The surface that this nanobody covered on its target, a DUF4159 domain-containing protein from a Verrucomicrobiota bacterium, was largely helical. Aromatic and aliphatic side chains from the helices and an adjoining loop formed a hydrophobic patch, accompanied by several acidic residues. All structures here were modeled rather than measured, so every effect on binding should be read as a prediction.

The target sequence was: MSGAGNIILNDDEAAILRRYLLNGGFMMVDDFWGQTEWDGFCRAMKRVFPDREPVDLRRGHPIFHCLFNLPNDLSLQTPNMPFAVRNRNTGITWEDDHDGGNTREVHFRAIFDDKGRMMVIICHNTDNGDGWEEESSDPWFFSEFSEKKNYPLGFNIIFYAMTH

The starting nanobody was: QVKLQESGGGLVQPGGSLRLSCASSVPHFINALMGWYRQAPGKQRELVAGIVEPSNPSYADSVKGRFTISRDDAKNTVFLQMNSLTTEDTAVYYCNALLLSRYRVLDYWGQGTQVTVSS

Residues are numbered sequentially along each chain, not by an antibody scheme. At the outset, binder residues from all three complementarity-determining regions (CDRs) converged on target Phe155, while binder Arg102 formed salt bridges with target Asp31, Asp127 and Asp130. Each mutant carried one substitution and was compared with its parent, the best design up to that point.

The first mutant changed asparagine 31 to isoleucine in CDR1. The asparagine had hydrogen-bonded to target Glu134 and rested against Tyr151. Predicted engagement with the target remained steady, and the parent was kept. Isoleucine lay against target Glu134, Phe142 and Tyr151, so the added nonpolar contact may have offset the lost hydrogen bond.

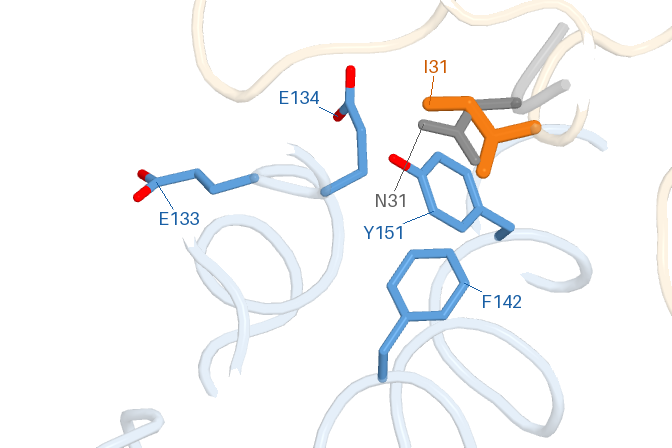
Binder asparagine 31 (gray) to isoleucine (orange), with target Glu133, Glu134, Phe142 and Tyr151 in blue. These views use one predicted model apiece and draw its polar contacts as dashes; the text goes by what most predictions agree on, which may be fewer bonds.

The substitution of glutamate 53 to isoleucine altered a CDR2 residue that sat near target Glu147. Predicted binding strength seemed higher than for the parent, and this mutant became the new parent. Isoleucine met the ring of target Phe142. The gain probably came from removing a repulsion between negative charges, adding a hydrophobic contact, or both.

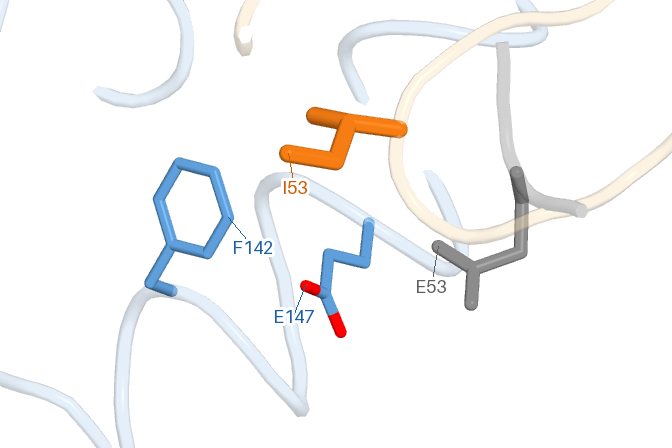
Glutamate 53 to isoleucine, with target Phe142 and Glu147.

In CDR3, leucine 100 to arginine replaced a side chain lodged among target Trp132, Gly154, Phe155 and Ile158. The computed affinity moved downward, and leucine stayed. Arginine kept those neighbors and hydrogen-bonded to the backbone of Gly154, while binder His28 gained contact with target Glu134. These additions probably could not repay the cost of drawing a charge out of water into nonpolar surroundings.

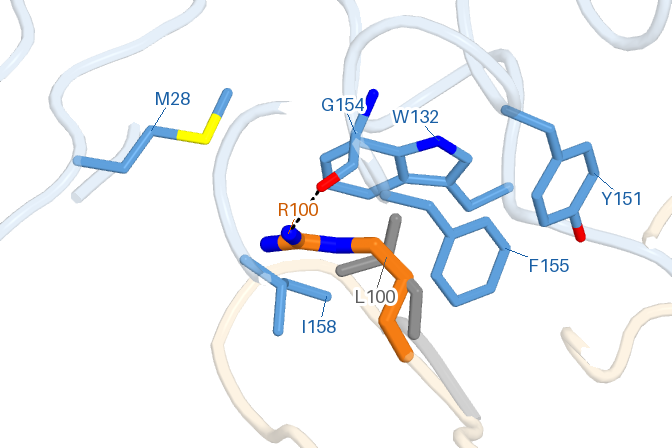
Leucine 100 to arginine, with target Trp132, Gly154, Phe155 and Ile158.

Valine 52 to alanine shortened a CDR2 side chain that touched target Phe68 and Phe155. There was reason to expect stronger binding, and the substitution was carried forward. Alanine still reached both rings. Elsewhere, binder His28 gained contact with target Glu134, and binder Leu98 with target Ile158. The smaller residue may have let the surfaces settle closer together.

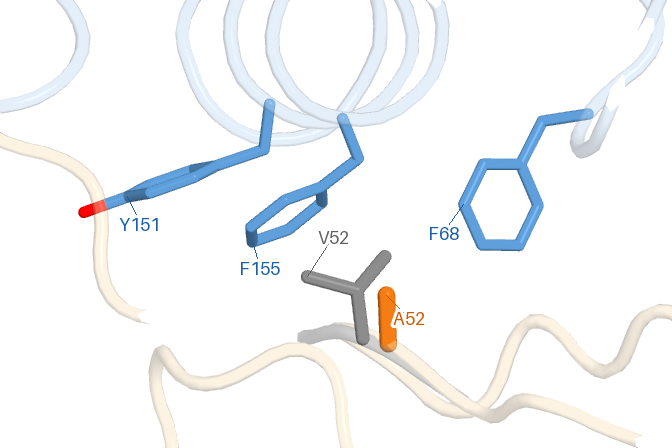
Valine 52 to alanine, with target Phe68, Tyr151 and Phe155.

The next mutant changed asparagine 31 to tryptophan. In the current parent, this asparagine rested only against target Tyr151. Predicted engagement faded sharply, and the mutant was set aside. Tryptophan spread across target Glu134, Phe142, Glu147 and Tyr151, and binder Leu100 also reached Tyr151, but binder Ile53 lost its contact with Phe142. The bulky ring may have displaced a more useful interaction than any it supplied.

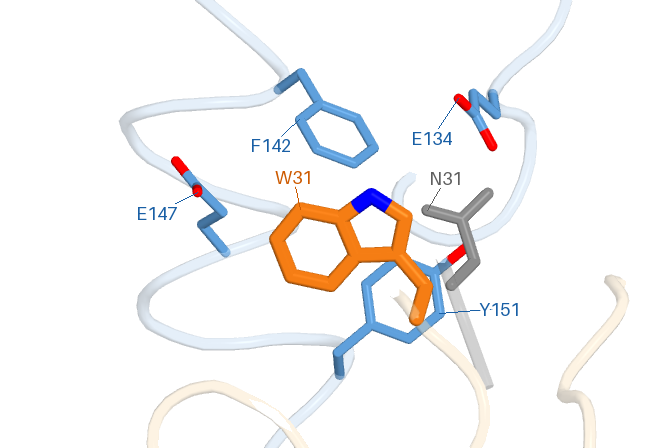
Asparagine 31 to tryptophan, with target Glu134, Phe142, Glu147 and Tyr151.

Alanine 32 to tyrosine enlarged a CDR1 residue that only grazed target Phe155. Modeled binding strength seemed lower than for the parent, which was retained. Tyrosine likewise just brushed that ring, and binder Leu100 gained contact with target Ile158. These contacts did not explain the decline.

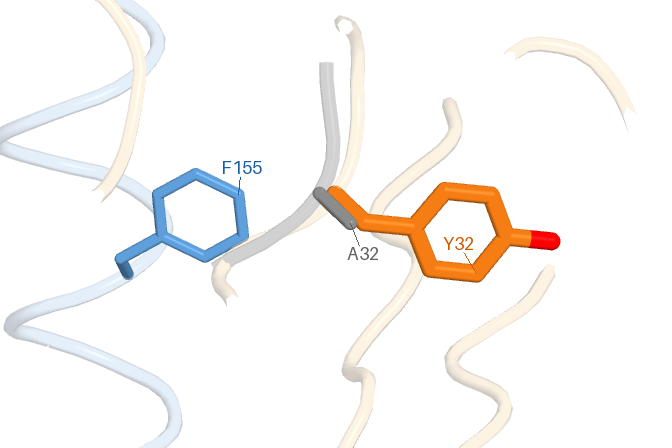
Alanine 32 to tyrosine, with target Phe155.

Serine 58 to glycine removed a CDR2 side chain. The serine had hydrogen-bonded to the backbone of target Leu67 and fitted against Leu67 and Phe68. Predicted affinity moved steeply downward, so serine stayed. Glycine made only glancing contact with the two target residues. Loss of the hydrogen bond and the close fit was the likely cause, perhaps compounded by a more flexible backbone.

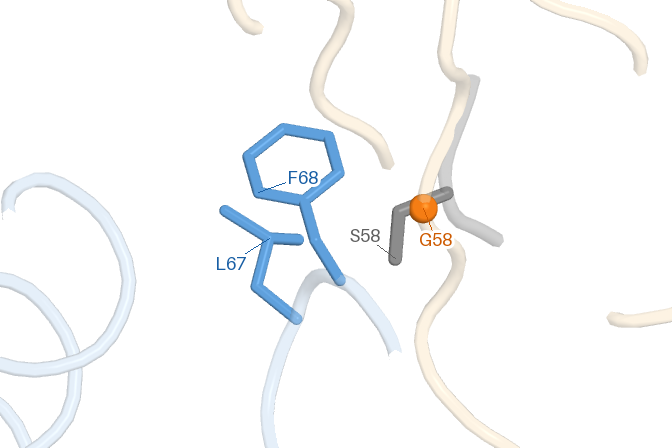
Serine 58 to glycine, with target Leu67 and Phe68.

In CDR1, leucine 33 to proline replaced a residue lying against target Phe68 and Phe155. There was reason to expect much weaker binding, and the parent was kept. The mutant could not be placed reliably on the target, so its contacts were unknown. Proline lacks the reach of leucine and restricts the backbone, and either property could have mattered.

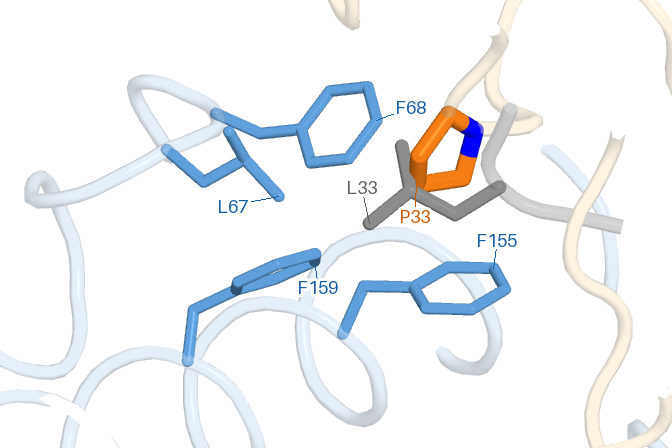
Leucine 33 to proline, with target Leu67, Phe68, Phe155 and Phe159.

Serine 58 to methionine returned to the binder residue that touched target Leu67 and Phe68 and hydrogen-bonded to the Leu67 backbone. Engagement was predicted to fade, and the substitution was dropped. Methionine touched Leu67 but lost both Phe68 and the hydrogen bond. Together with the glycine mutant, this suggested that the site suited a small polar side chain able to bond to the target loop.

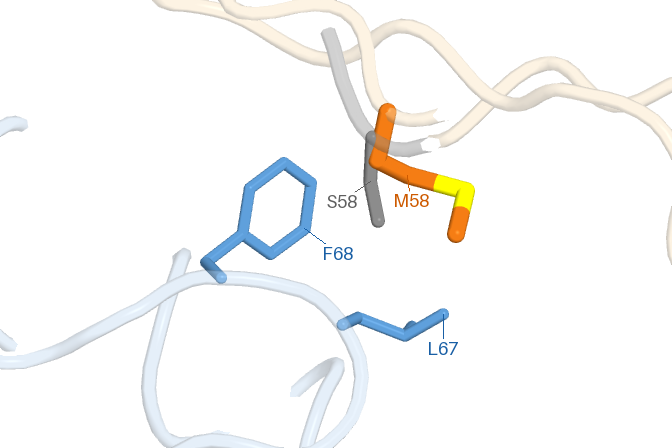
Serine 58 to methionine, with target Leu67 and Phe68.

Asparagine 31 to proline altered the CDR1 residue beside target Tyr151. Computed binding strength seemed far lower than for the parent, so asparagine remained. Proline kept the Tyr151 contact and added one with target Glu134, which did not account for the loss. Since isoleucine had been tolerated in an earlier parent, the constraint that proline places on the loop was a plausible cause.

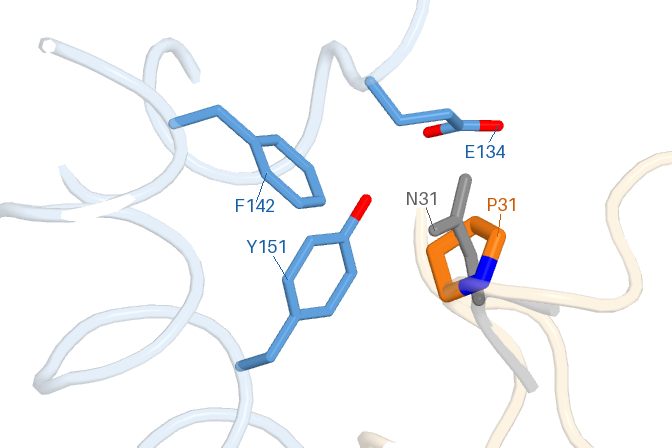
Asparagine 31 to proline, with target Glu134, Phe142 and Tyr151.

Leucine 33 to valine put a shorter hydrophobic residue where the binder met target Phe68 and Phe155. Predicted affinity fell a long way, and leucine was retained. As with proline, no dependable model of the complex emerged. Hydrophobic character alone was apparently insufficient here, and the length and shape of leucine were probably needed to reach the rings.

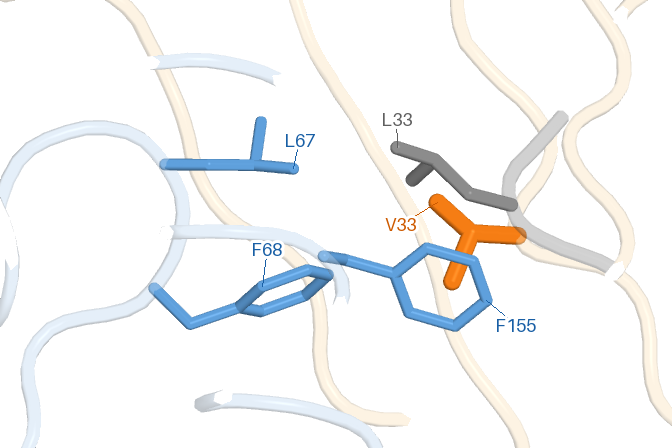
Leucine 33 to valine, with target Leu67, Phe68 and Phe155.

In CDR2, proline 57 to threonine changed a residue in only faint contact with target Phe68. There was reason to expect that this made binding stronger, and the mutant became the parent. Threonine touched Phe68 just as lightly, so direct contact offered no explanation. Releasing the proline constraint may have helped the neighboring binder residues sit more comfortably.

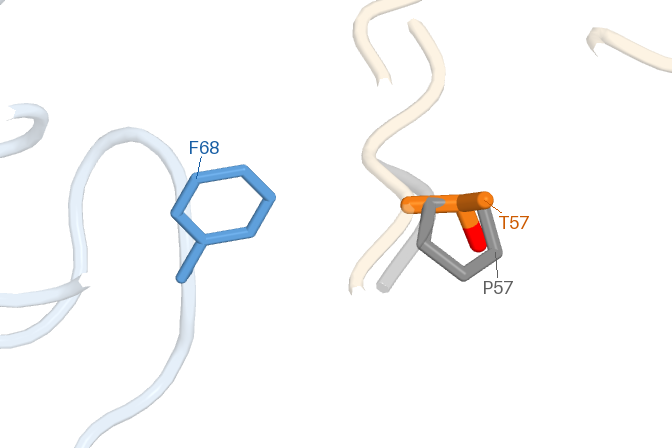
Proline 57 to threonine, with target Phe68.

Leucine 100 to histidine replaced the CDR3 residue that now rested on target Trp132, Gly154 and Phe155. Modeled engagement faded, and the parent was kept. Histidine preserved those contacts and also reached target Ile158. As with arginine, a more polar side chain seemed to occupy this hydrophobic site without matching its chemistry.

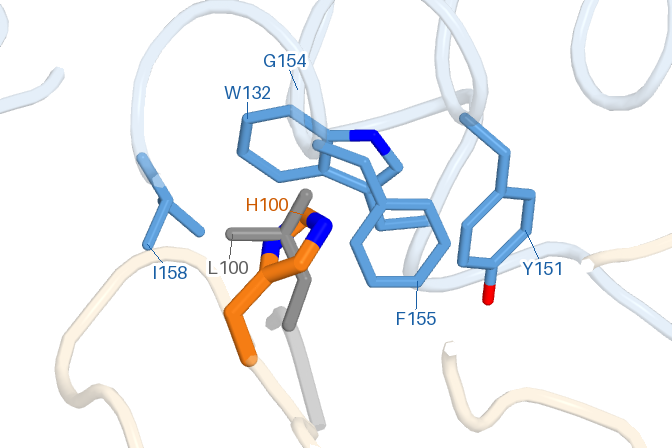
Leucine 100 to histidine, with target Trp132, Gly154, Phe155 and Ile158.

Threonine 57 to valine exchanged a hydroxyl for a methyl group in the binder residue skimming target Phe68. Predicted binding strength seemed level with the parent, and threonine stayed. Valine made the same marginal contact. The earlier gain therefore probably owed little to the hydroxyl, and more to the removal of proline or to the branched shape that threonine and valine share.

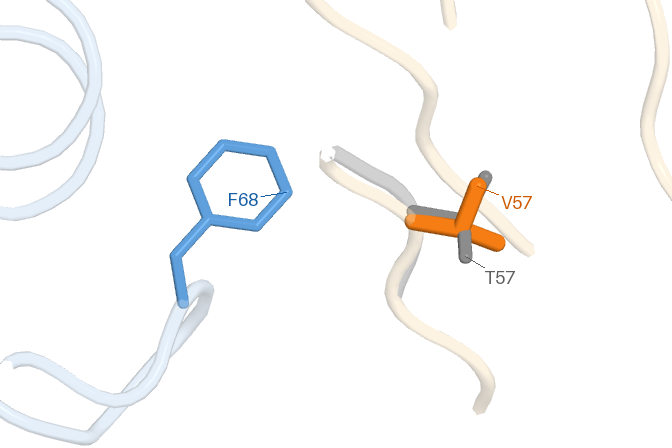
Threonine 57 to valine, with target Phe68.

Leucine 100 to alanine shortened the binder side chain that contacted target Trp132, Gly154 and Phe155. Computed affinity moved sharply downward, and leucine was kept. Alanine reached only Trp132. In addition, binder His28 lost its hydrogen bond and packing with target Glu134, and binder Arg102 lost its salt bridge to target Asp31. Leucine thus appeared both to fill its own site and to steady polar interactions elsewhere.

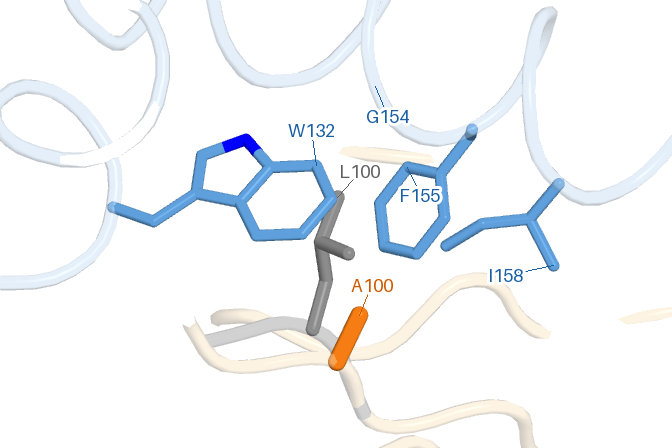
Leucine 100 to alanine, with target Trp132, Gly154, Phe155 and Ile158.

Proline 54 to glycine changed a CDR2 residue that leaned on target Glu147. Binding was expected to be neither stronger nor weaker, and the parent stood. Glycine made no persistent contact with the target, which suggested that the contact made by proline contributed little.

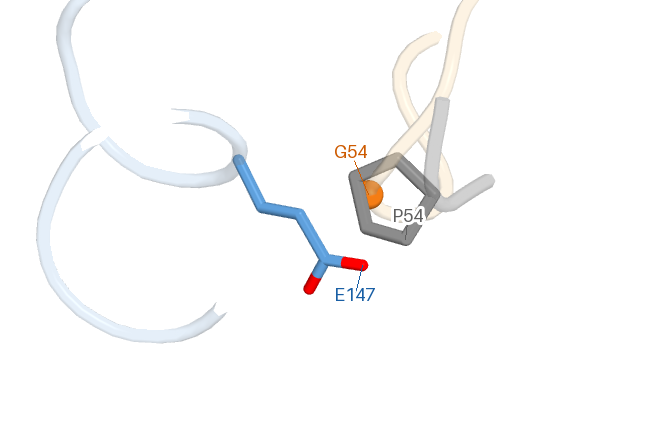
Proline 54 to glycine, with target Glu147.

Isoleucine 30 to serine altered a CDR1 residue that had no consistent partner on the target. Predicted engagement remained steady, and the substitution was not adopted. Serine only brushed target Glu134, so this position probably lay too far toward the edge of the interface to matter much.

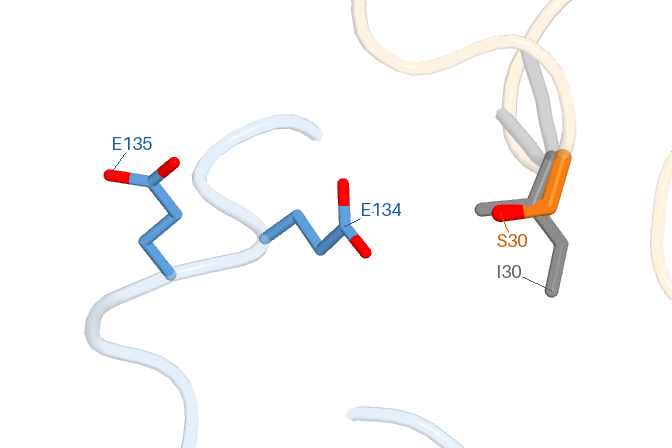
Isoleucine 30 to serine, with target Glu134 and Glu135.

The best design combined three CDR2 substitutions: valine 52 to alanine, glutamate 53 to isoleucine and proline 57 to threonine. It was predicted to bind far better than the starting nanobody, and its interface was modeled with confidence.

Its sequence was: QVKLQESGGGLVQPGGSLRLSCASSVPHFINALMGWYRQAPGKQRELVAGIAIPSNTSYADSVKGRFTISRDDAKNTVFLQMNSLTTEDTAVYYCNALLLSRYRVLDYWGQGTQVTVSS

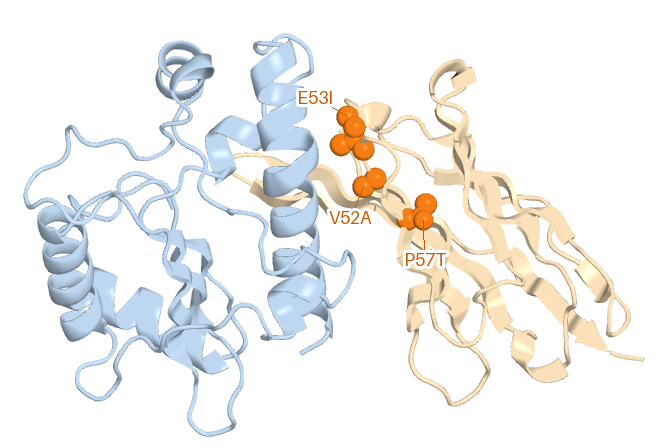
The final complex, with the target in pale blue, the binder in pale orange and the substituted side chains as orange spheres.

The predictions favored a binder that covered the hydrophobic patch with aliphatic side chains of the appropriate size. Binder Leu33, against target Leu67, Phe68 and Phe155, and binder Leu100, against target Trp132, Gly154 and Phe155, outperformed every replacement tried. In CDR2, the preferred residues were a small alanine at 52, a hydrophobic isoleucine at 53 beside target Phe142 and Tyr151, threonine or valine at 57, and serine at 58 to bond with the target backbone. Binder Leu47, Leu98 and Val105 extended the nonpolar contact, while His28 and Arg102 engaged the target's acidic residues, although none of these five was tested by substitution.

The changes to avoid, by the same predictions, were shortening binder Leu33 or Leu100, placing a polar or charged group at 100, and giving up the hydrogen bond at 58. Also disfavored were a negative charge at 53 near target Glu147, a large aromatic residue at 31 or 32, and proline at 31, 33 or 57. On this surface, predicted binding depended more on how well each side chain suited its surroundings than on how many target residues it touched.